A tryptophan on one of the target's strands, with a loop histidine nearby, marks the site where an 80-residue minibinder lays its first helix. The target is a DUF4468 domain-containing protein from Gammaproteobacteria. All structures and outcomes here are model predictions, and none comes from an experiment.

Target sequence: MKKIYVFTTCLLLLGTTKATAADDSWWRDADNYYKGWVNSPDSDFQAMIRPSDIKSDSPSVEFQMILSHKTFCADKDSSYSGPLTITVNDRKVAFDMTCYKNEWLNIYPSTDKSNDYVLKEFNHYRNKRVTFVLPHKDSPDWVFNFSTKGFGSLYSSIDEYVKDTVQ

Starting binder: SPDTFSDADLDLILMQLLVKKIARETGNSPEARAALAEFAQPNPDPAEFREALEALIEAYPDSKNAQLLKLHVDRYFASA

Mutations are always in the binder. Each variant is built from and compared with the reference, the best design so far.

Problem: Binder loop residue T4 grazes target Y80 through P83, and loop residue P42 grazes target K70, T71 and A74. Does T4→L/P42→V give the target a stronger partner than the reference?

Solution: No, a far weaker one is predicted. L4 lies against target Y80, S81 and G82, with a backbone hydrogen bond to Y80, and V42 meets target A74. Binder F5 trades target P83 for S81. These contacts do not explain so large a loss.

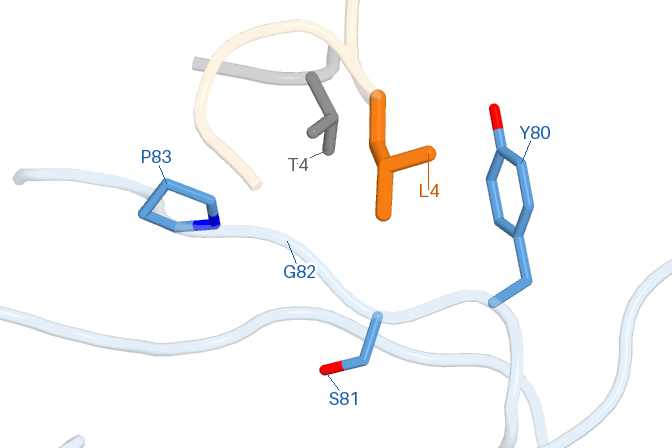
T4→L beside target Y80, S81, G82 and P83, with the old side chain gray, the new one orange and target residues blue. The close-ups each come from a single predicted structure, whose polar contacts are dashed; the text counts only contacts that most of the models share.

Problem: In helix 1, I13 sits against target H69, F72, M97 and L105, and K20 against target D44. A40 in helix 2 brushes target K70, and loop residue P44 meets target T71. What is the effect of I13→V/K20→H/A40→G/P44→Q on binding?

Solution: Strongly negative, by prediction. The binder cannot be placed reliably, so there are no new contacts to read. Valine may underfill the hydrophobic patch and glycine may loosen the helix, but no mutation is tested alone.

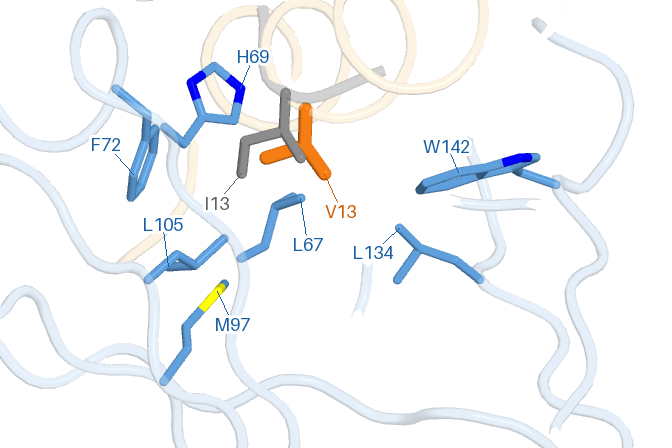
I13→V among target residues including H69, F72, M97 and L105.

Problem: Along helix 1, L10 touches target H136, L14 touches target H136 and W142, and L17 touches target F45, L67 and W142. Binder loop residue Q41 has a backbone hydrogen bond to target T71. Which way does binding move with L10→Y/L14→S/L17→K/Q41→H?

Solution: Downward: predicted binding deteriorates greatly. The binder takes a different pose, with Y10 on target R50 and K17 forming a salt bridge to target E62 beside Y108. S14 and H41 find no lasting partner. Making the helix's hydrophobic face polar probably spoils its match to the original site.

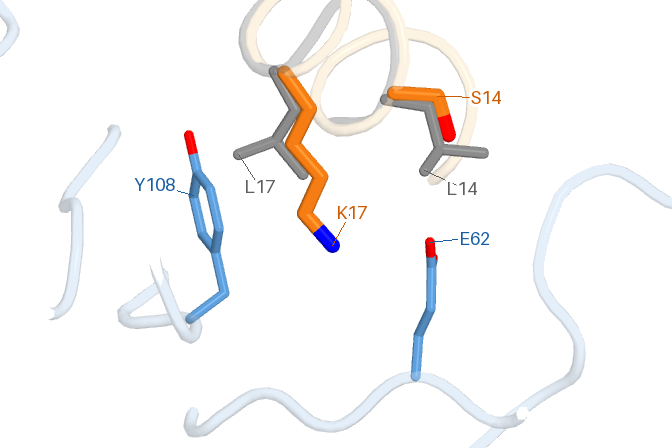
L17→K and L14→S with target E62 and Y108, the reference overlaid on the variant's pose.

Problem: L12 in helix 1 nestles against target H69, T71 and F72, with a backbone hydrogen bond to H69. F39 in helix 2 covers target H69 and has a backbone hydrogen bond to T71. Does L12→H/F39→H make a stronger partner?

Solution: No, a much weaker one in the model. H12 keeps the backbone bond and adds a hydrogen bond to target T71, but H39 only skims the loop. The added bond seemingly cannot repay the lost nonpolar cover around target H69.

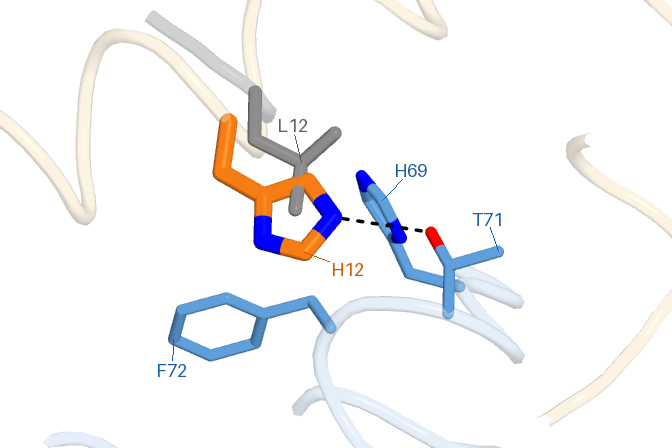
L12→H beside target H69, T71 and F72.

Problem: Neither P2, in the binder's opening loop, nor K64, in helix 4, keeps in contact with the target. What is the effect of P2→S/K64→P on binding?

Solution: Neutral, as computed. Both new residues also stay off the interface, which probably explains the similar result, although binder F5 loses target P83. The starting design remains the reference.

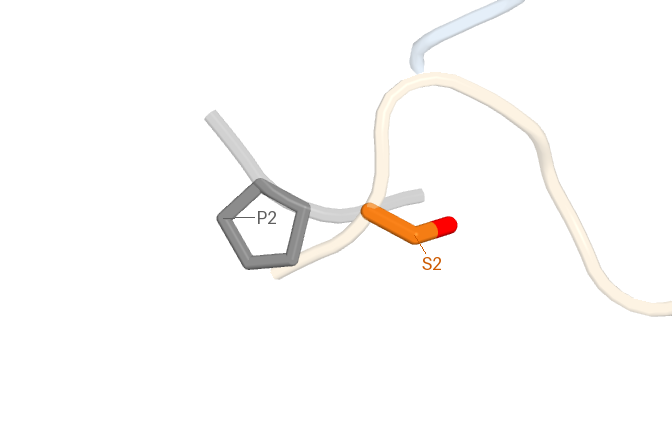
P2→S, with no target residue near enough to draw.

Problem: Binder loop residues D3 and N43 lightly touch target P83 and A74, respectively. K21 in helix 1 just reaches target D42, and A40 brushes target K70. In which direction does D3→N/K21→R/A40→E/N43→H change binding?

Solution: Upward: predicted binding improves, and this variant becomes the reference. N3 meets target Y80, while R21 lies on target W142 and hydrogen-bonds to the backbone of target D42. E40 forms a salt bridge with target K70, and H43 hydrogen-bonds to target D75. Turning glancing contacts into matched polar pairs plausibly helps, though the credit belongs to the set.

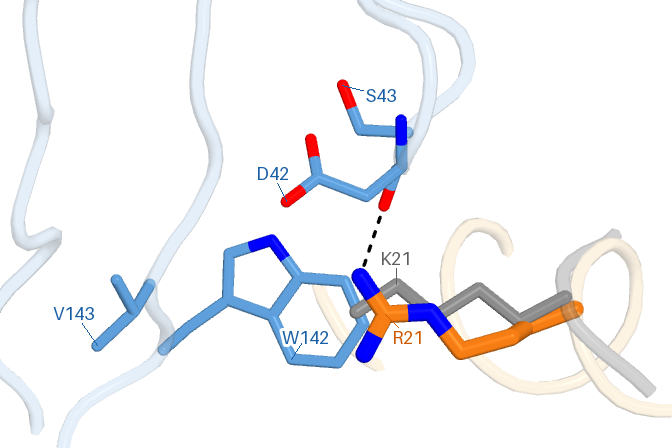
K21→R beside target D42, S43, W142 and V143.

Problem: Binder loop residue F5 rests on target F72, Y80, S81, G82 and M97, and L68 in helix 4 on target P140. Does the target gain a stronger partner from F5→L/L68→T?

Solution: Yes, a stronger one is predicted, and both mutations carry forward. L5 settles against target F72, L84 and M97, and T68 still meets target P140. Binder H72 gains a hydrogen bond to target S139. Leucine may fit this hydrophobic patch better than a rigid ring, but its effect is not isolated.

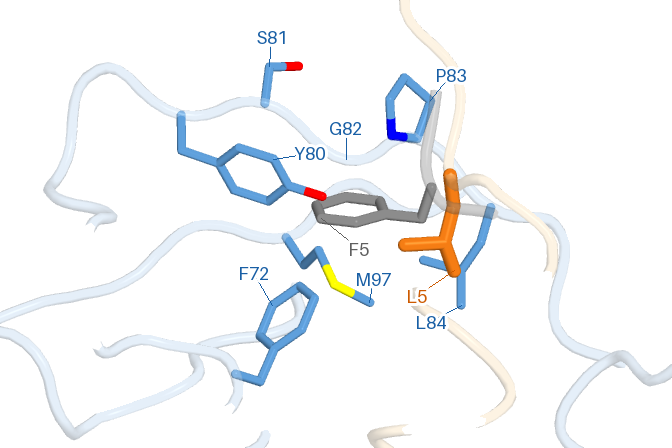
F5→L among target residues including F72, Y80, L84 and M97.

Problem: L5 now contacts target F72, L84 and M97, while K20 lies against target D44. What effect does L5→F/K20→W have on binding?

Solution: A sharply negative one in the model. The pose changes, with F5 on target I66 and W104 and W20 lacking a steady partner. Earlier designs hold the original pose with F5, so suspicion falls on replacing a positive charge with a bulky ring beside an acidic residue.

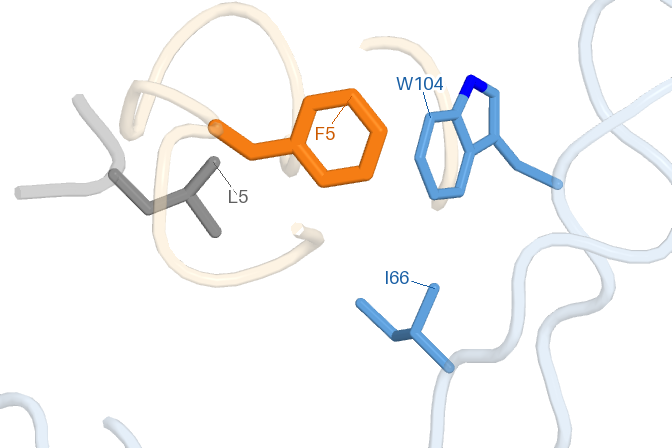
L5→F with target I66 and W104, the reference overlaid on the variant's pose.

Problem: In helix 1, D9 leans on target F72, and L17 on target F45, L67 and W142. Which way does D9→P/L17→A move binding?

Solution: Downward: modelled binding deteriorates. P9 still touches target F72, but A17 keeps only target W142, and hydrogen bonds to target H69 and S139 vanish elsewhere. Alanine is probably too short to fill the hydrophobic space, though proline may also contribute.

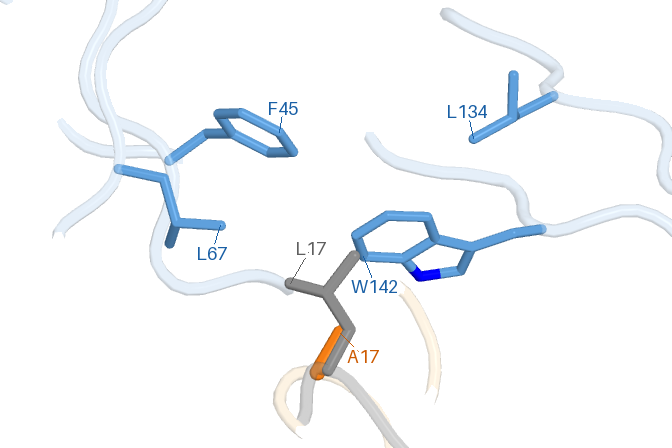
L17→A beside target F45, L67, L134 and W142.

Problem: L14 sits among target L134, H136 and W142, and E40 pairs with target K70. Is the L14→F/E40→A variant a stronger partner than the reference?

Solution: No, it is expected to be far weaker. The binder adopts another pose, with F14 on target Y108 and A40 out of steady contact. The ring may crowd the space that leucine fills, while alanine cannot form the salt bridge.

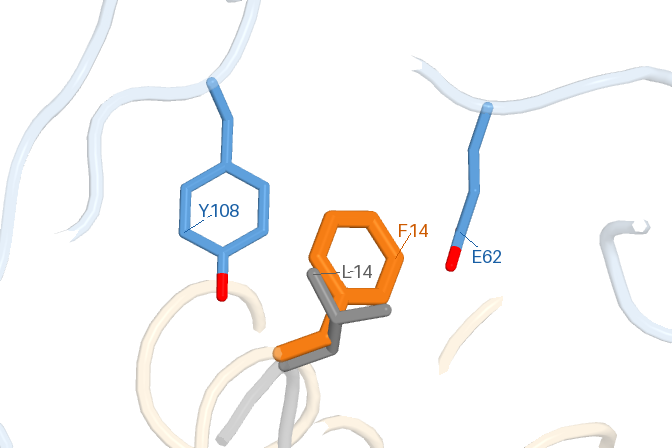
L14→F with target E62 and Y108, the reference overlaid on the variant's pose.

Problem: L18 in helix 1 touches target W142, while the binder's terminal A80 has no regular contact. What is the effect of L18→T/A80→L on binding?

Solution: Positive, by prediction, and both mutations enter the reference. T18 hydrogen-bonds to target W142, and L80 stays off the interface. Binder D7 exchanges a salt bridge with target K137 for a backbone hydrogen bond to target H136, and R21 gains a salt bridge with target D42. A small hydroxyl-bearing side chain plausibly suits the tryptophan, though T18 is not tested alone.

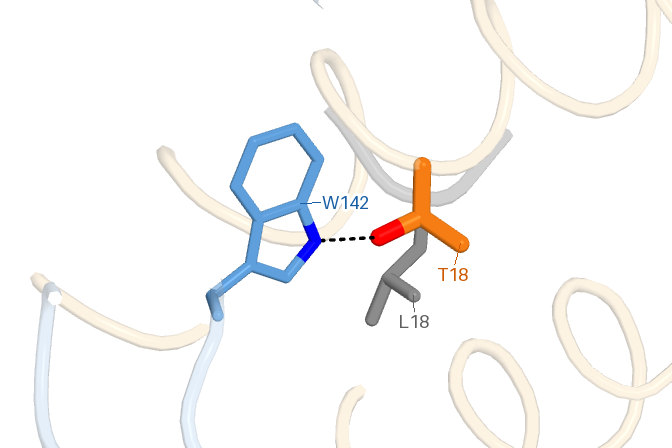
L18→T beside target W142.

Problem: Binder loop residue N3 now only grazes target P83, and E40 holds its salt bridge with target K70. In which direction does binding go with N3→R/E40→A?

Solution: Steeply downward, as computed. In a different pose, R3 makes a salt bridge with target E103, a backbone hydrogen bond to Q46 and contact with W104, while A40 has no partner. Arginine may favor a competing surface just as the link to target K70 is lost. The starting design holds the original pose with A40, so alanine alone need not displace it.

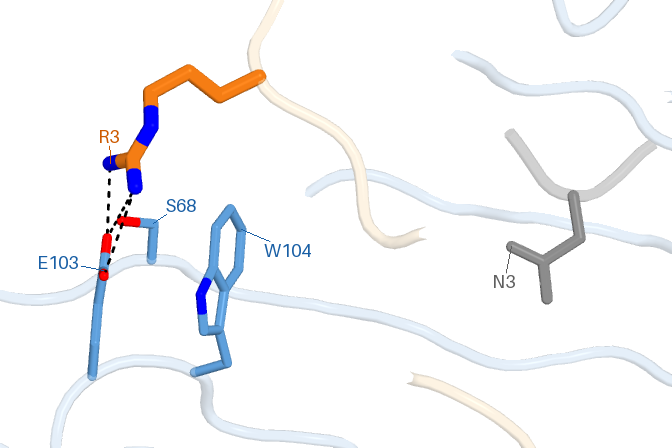
N3→R with target S68, E103 and W104, the reference overlaid on the variant's pose.

Problem: In helix 1, D9 touches target F72, and I13 touches target F72, M97 and L105. Binder D11 and T18 hydrogen-bond to target H136 and W142, respectively. Does D9→F/D11→L/I13→M/T18→Y give the target a stronger partner?

Solution: No, the prediction is a much weaker one. F9 reaches target F72 and K76, but L11 and Y18 touch their old partners without hydrogen bonds, and M13 only skims target H69, L105 and L134. Extra hydrophobic bulk apparently cannot replace polar bonds and a close fit.

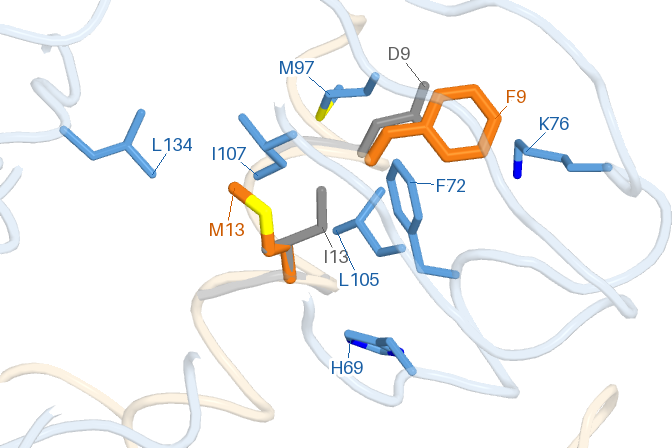
I13→M and D9→F among target residues including H69, F72, K76, M97 and L105.

Problem: L14 contacts target L134, H136 and W142, and E40 reaches target K70. How does L14→T/E40→D affect binding?

Solution: Very negatively, according to the model. The pose shifts, T14 hydrogen-bonds to target R50, and D40 has no stable contact. Threonine is probably too small and polar for leucine's place, and aspartate, despite keeping the charge, may be too short for the salt bridge.

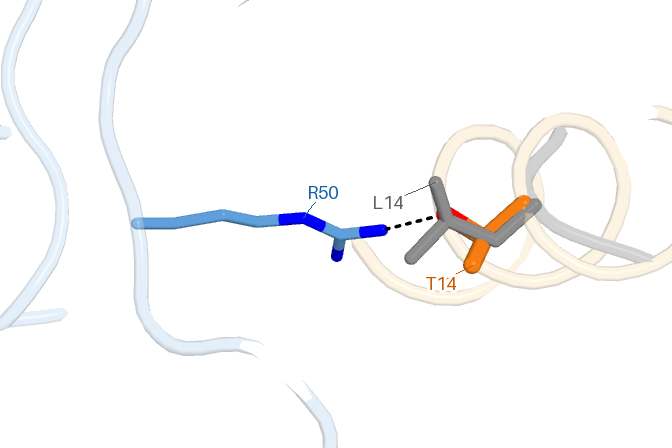
L14→T with target R50, the reference overlaid on the variant's pose.

Problem: L12 lies against target H69, T71 and F72, with a backbone hydrogen bond to H69, and binder Q41 has one to target T71. Which way does binding move with L12→K/Q41→R?

Solution: Far downward in the prediction, which yields no trustworthy pose and so no contacts to explain it. Lysine may be a poor match for the aromatic rings, and added positive charge may be unwelcome near target K70.

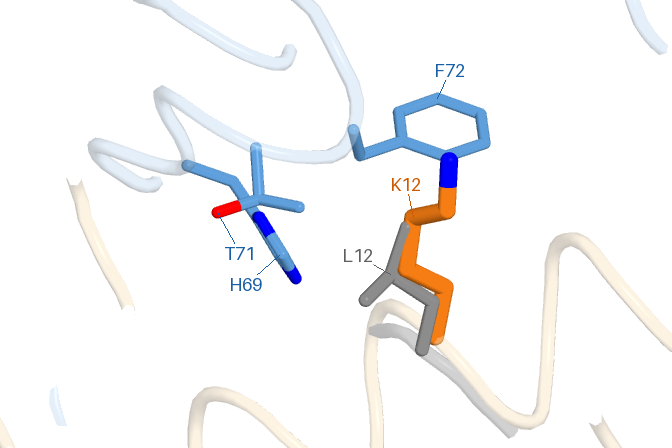
L12→K beside target H69, T71 and F72.

The best design overall carries D3→N/F5→L/L18→T/K21→R/A40→E/N43→H/L68→T/A80→L. Its interface is confidently modelled, and it is predicted to bind far better than the start.

Final binder: SPNTLSDADLDLILMQLTVKRIARETGNSPEARAALAEFEQPHPDPAEFREALEALIEAYPDSKNAQTLKLHVDRYFASL

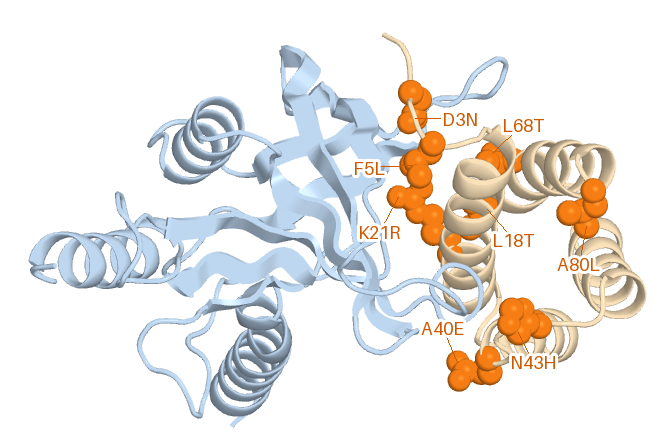
The final complex, with the target pale blue, the binder pale orange and side chains that differ from the start as orange spheres.

The predictions favor a core of medium-sized aliphatic side chains. Binder L14 and L17 flank target W142, L12 covers target H69, T71 and F72, and binder L5 and I13 share target F72 and M97. Beside them, the aromatic F39 covers target H69.

Around that core, they favor polar groups with suitable charge and reach: D11 and R75 at target H136, T18 at target W142, K20 and R21 at target D44 and D42, E40 at target K70, and H43 at target D75.

They disfavor variants with polar residues at binder positions 12, 14, 17 or 39, smaller ones at 13 or 17, large rings at 14, 18 or 20, or the loss of glutamate at 40. Because every variant combines mutations, each preference is an inference, but together they point to a closely fitted hydrophobic face edged with complementary polar contacts.